Side-chain changes in a minibinder against Sphingomonas 4a-hydroxytetrahydrobiopterin dehydratase

The target was a Sphingomonas 4a-hydroxytetrahydrobiopterin dehydratase, possibly a single domain of it: MDIPDGWAASADGKAIDKSFAFADFSEAFGFLTRVAMHAEKIDHHPEFTSVWNKVDFRLTSHDASGVTDRDAALARAIDKLAGQ

The starting design was a helical minibinder of 93 residues: SEERRERRWRRAERAFIQALVKHQDELLEEVEEADIIEFVEKLGDAKDADEAEEERDEFVEYLRENVTNENIVDDFEDALNRLVDALAEYLEQ

The two are predicted to dock like this:
Amino acid sequence: MDIPDGWAASADGKAIDKSFAFADFSEAFGFLTRVAMHAEKIDHHPEFTSVWNKVDFRLTSHDASGVTDRDAALARAIDKLAGQ
Amino acid sequence: SEERRERRWRRAERAFIQALVKHQDELLEEVEEADIIEFVEKLGDAKDADEAEEERDEFVEYLRENVTNENIVDDFEDALNRLVDALAEYLEQ
Repeated sequence: MDIPDGWAASADGKAIDKSFAFADFSEAFGFLTRVAMHAEKIDHHPEFTSVWNKVDFRLTSHDASGVTDRDAALARAIDKLAGQ
Repeated sequence: SEERRERRWRRAERAFIQALVKHQDELLEEVEEADIIEFVEKLGDAKDADEAEEERDEFVEYLRENVTNENIVDDFEDALNRLVDALAEYLEQ
């Protein structure tokens, strides 16, 4: 299982985390919306917190009590959406 | 205060995302993802409360014209009212 660059394991090793900051609110809001819609398409959702230009994600697979390939796939998708 | 506006925004944004996730499969049978994203971008670019309210009203009308399940439209209208209220408070600063 390959975790993308910039994602960090949580203290208990059961999740991976990454924070994103954008130039303004509009970019952050559009990004979060795109992530949410993609997550629904693959039926795998991140935990998130968002304030204006900043979005924080935590990925974990509840049914596996830890990080799986689905988390890695979602992390890669989030990174790709952030690059757009 | 800025902290109160941030909490209000976070709650409203989460409610909008939750409504989107809840209804996405059925919604996308009748509307385009691109139209949803266009609305989100236009709302994010609103310069004042009047523009934010206008974007909300246009999107709600778009949903009422295209979406068969009125419960979906009602859920979105509720979430969008809270979202626009939170954004309008920020824009008036």

All structures and binding effects described here were computed, and none was measured.

The binder's first helix lay across a largely hydrophobic target surface, from Val51 and Trp52, past Phe25, Phe29 and Phe48, to Met37 and Glu40. Its second helix ran beside target Thr33 and formed salt bridges with Arg34 and Lys41, while its fourth touched target Phe25, Phe29 and Trp52. Each design was compared with the parent sequence, meaning the best so far, and its changes were carried forward only if it was predicted to bind more tightly.

1. Gln24Trp replaced a first-helix residue that hydrogen-bonded to the backbone of target Met37 and lay against Met37 and Glu40. The design was predicted to bind more weakly. Tryptophan touched both residues but made no hydrogen bond. Binder Leu20 and Leu28 lost contact with Met37 while binder Ile37 gained it, suggesting that the bulky ring disturbed the packing there.

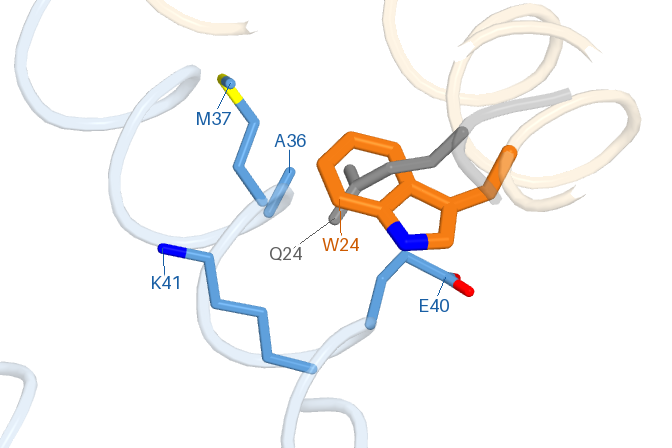
Gln24Trp beside target Met37 and Glu40, with the old side chain gray, the new one orange and target residues blue. In every panel, a dashed line is a polar contact in that particular model; a bond that most other predictions lack is treated as absent in the text.

2. Leu28Asp/Glu41Arg altered a first-helix leucine resting on target Met37 and a second-helix glutamate paired with target Arg34. The modelled interaction got much weaker. Asp28 only grazed target Lys41, and binder Leu20 also left Met37. Arg41 hydrogen-bonded to target Ser26 but brought positive charge close to Arg34. Lost hydrophobic cover and charge repulsion could both have contributed.

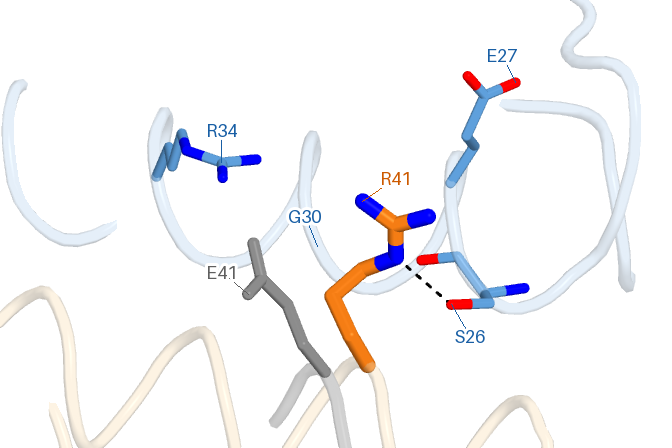
Glu41Arg with target Ser26, Gly30 and Arg34.

3. Asp50Glu lengthened a third-helix side chain that had no steady contact with the target. Predicted binding was essentially unchanged. Glutamate made no lasting contact either, as might be expected when the same charge is kept away from the interface.

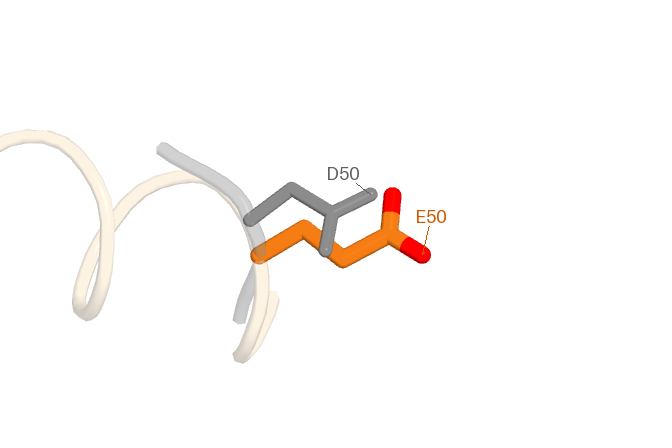
Asp50Glu, with no target residue near enough to be drawn.

4. Ile17Tyr/Ile37Gln changed two isoleucines. Binder Ile17 sat among target Leu32, Thr33, Ala36 and Phe48, and binder Ile37 lay against target Thr33 and Arg34. This design was predicted to bind far more weakly. Tyrosine kept those neighbours and added target Phe29, while glutamine touched only Arg34. The salt bridge to Arg34 disappeared, as did packing by binder Arg10 and Arg14, so an oversized ring may have shifted the binder, although the polar glutamine could share the blame.

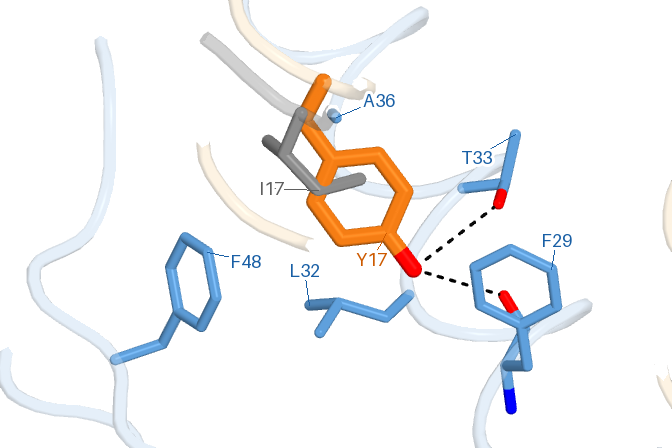
Ile17Tyr among target Phe29, Leu32, Thr33, Ala36 and Phe48.

5. Ile17Met/Glu33Arg combined a change in the same hydrophobic cluster with one at binder Glu33, a second-helix residue that touched target Met37 and formed a salt bridge with target Lys41. The computed interaction weakened sharply. Methionine traded target Ala36 for Phe29, and binder Arg14 stopped packing against target Phe48. Arginine still reached Met37 but could not pair with a lysine, a plausible cost that this design did not separate from the methionine's effect.

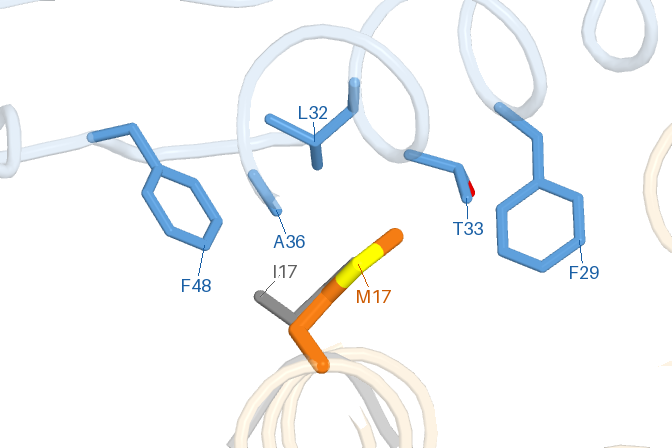
Ile17Met among target Phe29, Leu32, Thr33, Ala36 and Phe48.

6. Glu41Lys/Asp45Glu changed the binder's salt-bridge partner for target Arg34 and an aspartate that hydrogen-bonded to target Ser26. Weaker binding was predicted. The lysine made a backbone hydrogen bond to Ser26 but sat near the like-charged Arg34, and the longer Glu45 scarcely reached Ser26. Binder Ile17 also lost target Thr33. Both designs with a positive residue at binder position 41 had fared badly, which suggested a preference for acid there, though each carried a second change.

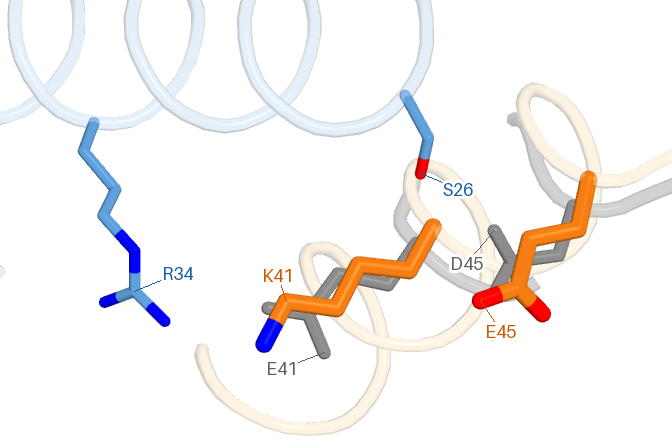
Glu41Lys/Asp45Glu near target Ser26 and Arg34.

7. Ile17Leu moved the branch point of the side chain nestled among target Leu32, Thr33, Ala36 and Phe48. The modelled interaction stayed about as strong. Leucine kept all of these but Ala36, and binder Arg10 lost target Val51. The site apparently tolerated another aliphatic residue of the same size.

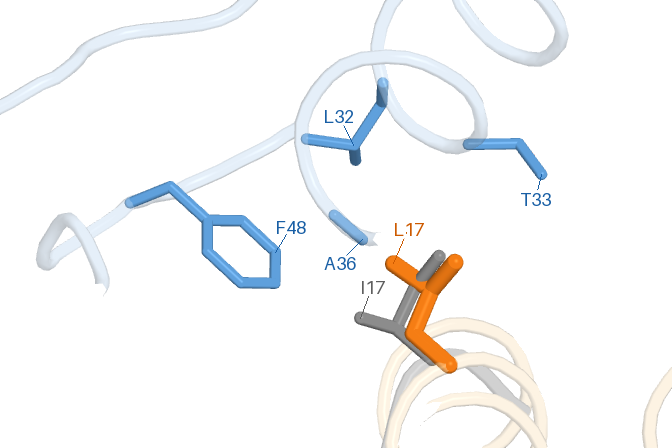
Ile17Leu with target Leu32, Thr33, Ala36 and Phe48.

8. Glu33Ser shortened the binder residue that lay on target Met37 and paired with target Lys41. On its own, this change was predicted to make binding much weaker. Serine hardly reached Met37, and the salt bridge was gone. The glutamate's charge, its length or both therefore seemed important, which could also account for much of the loss in design 5.

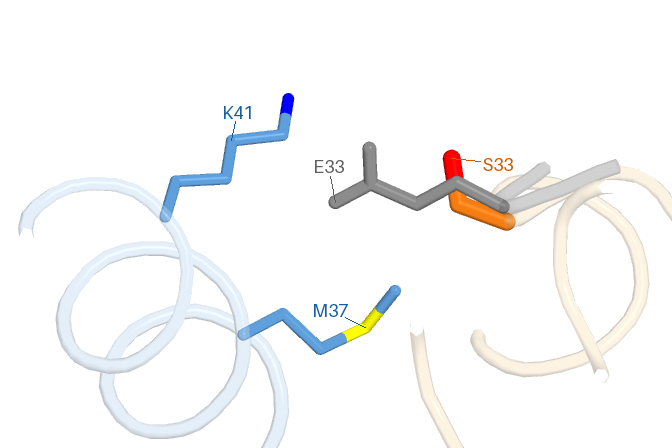
Glu33Ser beside target Met37 and Lys41.

9. Gln24Trp/Tyr90Val again replaced the glutamine bonded to the backbone of target Met37, and also shrank a fourth-helix tyrosine lying against target Trp52. The modelled interaction got weaker. Valine still touched Trp52, while tryptophan again lacked the hydrogen bond and binder Leu28 gave way to Ile37 on Met37. Gln24Trp alone had produced a similar outcome, so little could be concluded about the valine.

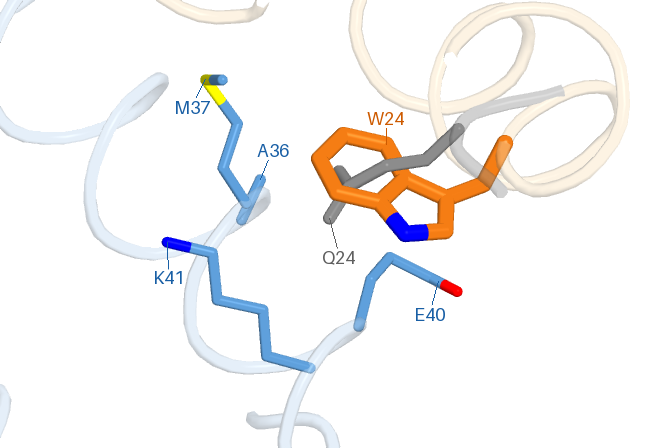
Gln24Trp with target Ala36, Met37, Glu40 and Lys41.

10. Arg5Asp/Glu33Tyr reversed the charge of a first-helix residue that just brushed target Trp52 and replaced the glutamate paired with target Lys41. The design was predicted to bind much more weakly. It could not be placed reliably on the target, so its contacts were unknown. Losing Glu33 was a likely cause given design 8, but Asp5 may have contributed.

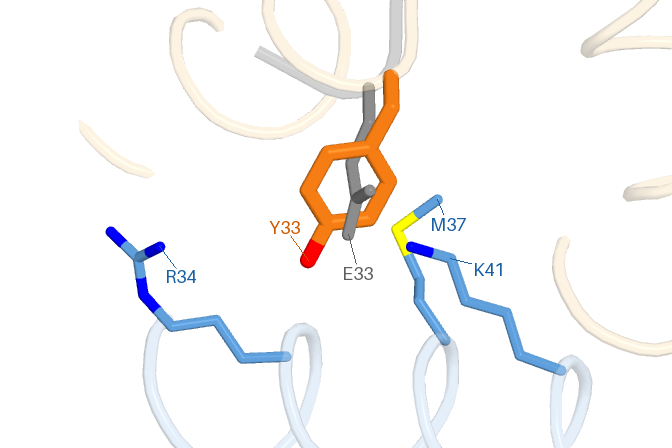
Glu33Tyr near target Arg34, Met37 and Lys41.

11. Glu6Leu/Leu28Arg changed both ends of the first helix's footprint, where Glu6 touched target Val51 and Trp52 and Leu28 touched target Met37. Predicted binding fell steeply. No dependable binding geometry emerged, leaving no contacts to explain the result. As in design 2, a charged residue had replaced Leu28, but neither design tested that change alone.

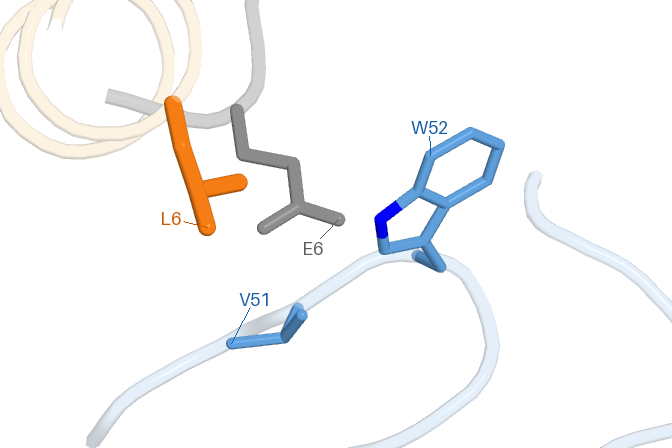
Glu6Leu beside target Val51 and Trp52.

12. Arg5Ala/Leu20Phe trimmed the arginine at the edge of target Trp52 and enlarged a first-helix leucine resting on target Met37. The computed interaction became far weaker, and the starting design remained the parent sequence. The binder's position was again uncertain. Phenylalanine may have been too bulky beside Met37, although both designs lacking Arg5 had done poorly, so a role for that residue could not be excluded.

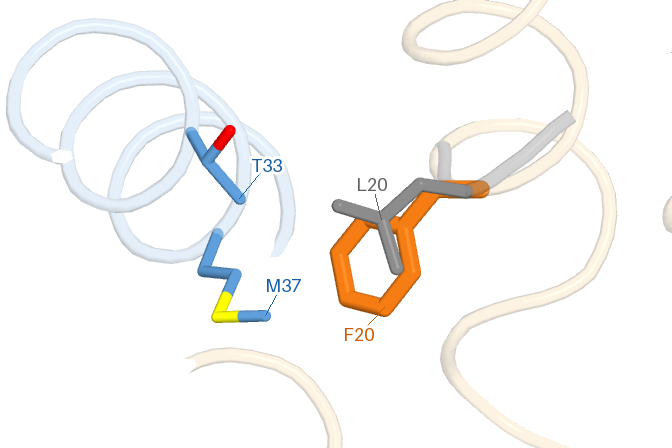
Leu20Phe near target Thr33 and Met37.

13. Trp9Phe/Glu13Ile changed neighbouring turns of the first helix. Binder Trp9 touched target Phe25, Phe29 and Trp52, while binder Glu13 lay against target Phe29 and Leu32 and hydrogen-bonded to Ser50. This design was predicted to bind more tightly and became the parent sequence. Phe9 kept Phe25 and Trp52, and Ile13 settled against Phe25 and Phe29, giving up Leu32 and the hydrogen bond. Binder Val21 gained target Ala36, and binder Asp45 came near the like-charged target Asp24. Covering aromatic rings with a hydrophobic side chain probably cost less than burying an acid there, but neither change was tested separately.

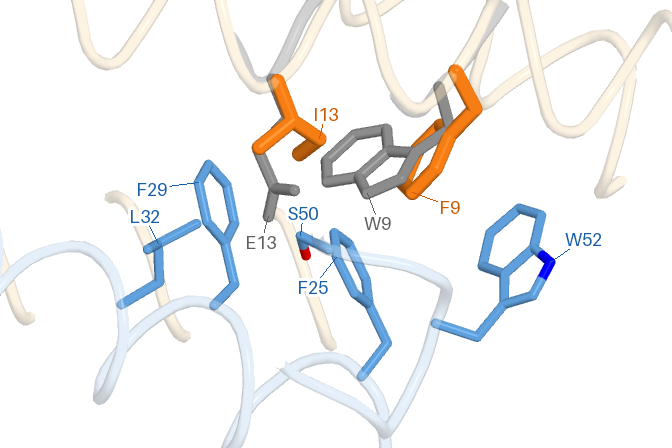
Trp9Phe/Glu13Ile among target Phe25, Phe29, Leu32, Ser50 and Trp52.

14. Ile36Phe enlarged a second-helix residue that only skimmed target Thr33 and Met37. The modelled interaction was about level with that of the new parent sequence. The ring packed against both, and binder Ile37 and Glu41 picked up target Met37 and Gly30, respectively. However, binder Val21 lost target Ala36 and Glu40, and binder Arg14 stopped packing against target Phe48. Gains on one helix seemed to offset losses on the other.

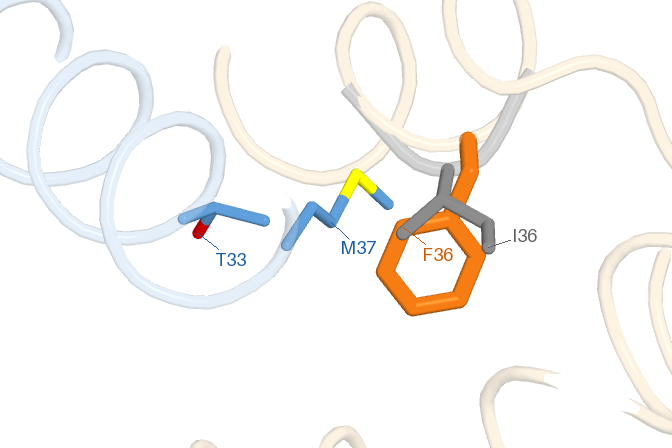
Ile36Phe with target Thr33 and Met37.

15. Gln24Met replaced the glutamine that touched target Met37 and Glu40 and hydrogen-bonded to the Met37 backbone. No real difference in binding was predicted. Methionine lost the bond but also reached target Lys41. Binder Ile37 took over from Leu28 on Met37, and binder Val21 left target Ala36. The hydrogen bond thus appeared replaceable, making bulk the likelier problem with tryptophan.

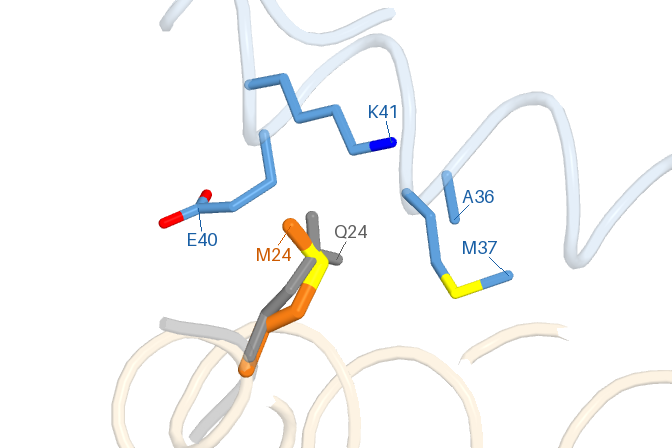
Gln24Met with target Ala36, Met37, Glu40 and Lys41.

16. Leu20Ser put a small polar residue in place of the leucine lying on target Met37. The design was predicted to bind far more weakly. Serine made no steady contact with the target, and other contacts held. The leucine's hydrophobic cover of Met37 was probably a key part of the interface.

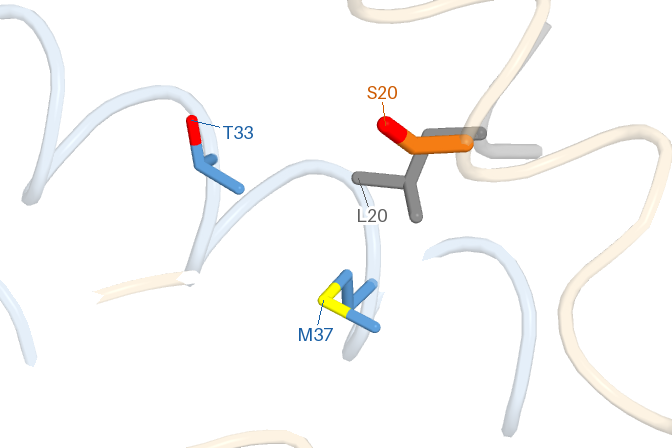
Leu20Ser near target Thr33 and Met37.

17. Tyr90Phe removed the hydroxyl from the binder ring that rested against target Trp52. Computed binding remained much the same. Phenylalanine preserved the contact, suggesting that the hydroxyl added little.

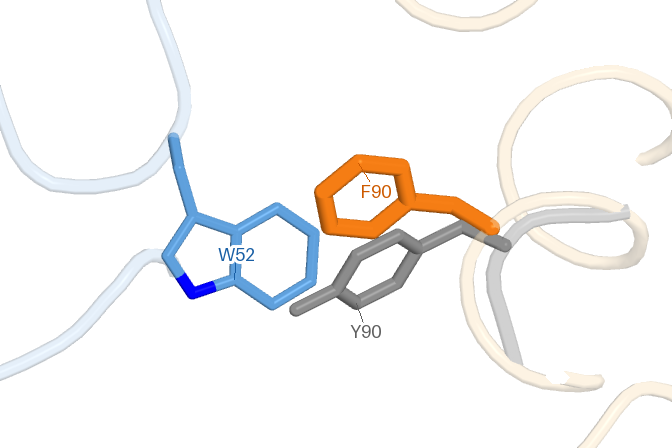
Tyr90Phe beside target Trp52.

18. Phe9His changed the binder ring that touched target Phe25 and Trp52 in the parent sequence. The modelled interaction got stronger, and the change was kept. Histidine retained both contacts and added target Val51, while binder Arg14 stopped packing against target Phe48. A smaller, more polar ring may have suited this spot near the end of the interface, though the contacts only partly explained the gain.

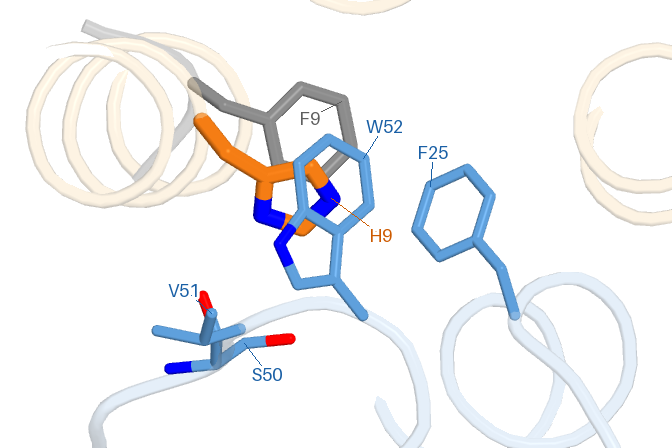
Phe9His with target Phe25, Ser50, Val51 and Trp52.

The best design overall was design 18, which differed from the start by Trp9His/Glu13Ile and was predicted to bind much more tightly than it, with a confidently modelled interface: SEERRERRHRRAIRAFIQALVKHQDELLEEVEEADIIEFVEKLGDAKDADEAEEERDEFVEYLRENVTNENIVDDFEDALNRLVDALAEYLEQ

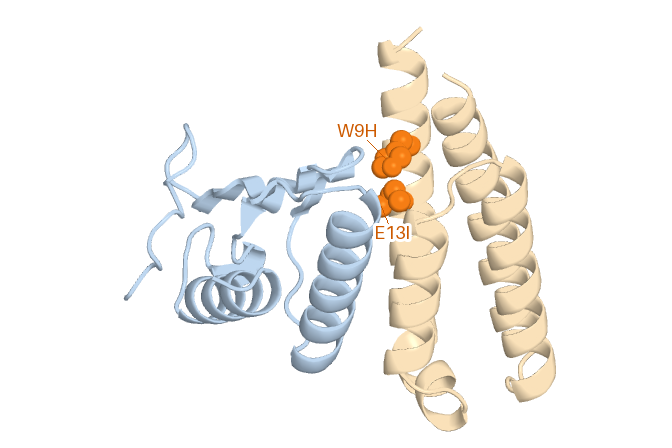
The final complex, with the target pale blue, the binder pale orange and side chains that differ from the start shown as orange spheres.

Against this target, the predictions favored a mainly hydrophobic first helix backed by acids on the second. At the aromatic patch of target Phe25, Phe29 and Trp52, they favored histidine at binder position 9 and isoleucine at 13, the latter tested only alongside a change at 9. Binder position 17 suited isoleucine or leucine against target Leu32 and Phe48. The clearest requirements were binder Leu20 on target Met37 and binder Glu33 facing target Lys41. Paired changes also supported keeping binder Leu28 on Met37 and binder Glu41 opposite target Arg34.

There was latitude for glutamine or methionine at binder position 24, isoleucine or phenylalanine at 36, and tyrosine or phenylalanine at 90. The predictions disfavored serine at binder positions 20 and 33 and tryptophan at 24. With less certainty, they also disfavored large rings at 17 and 20, charge at 28, and positive residues facing the target's Arg34 and Lys41.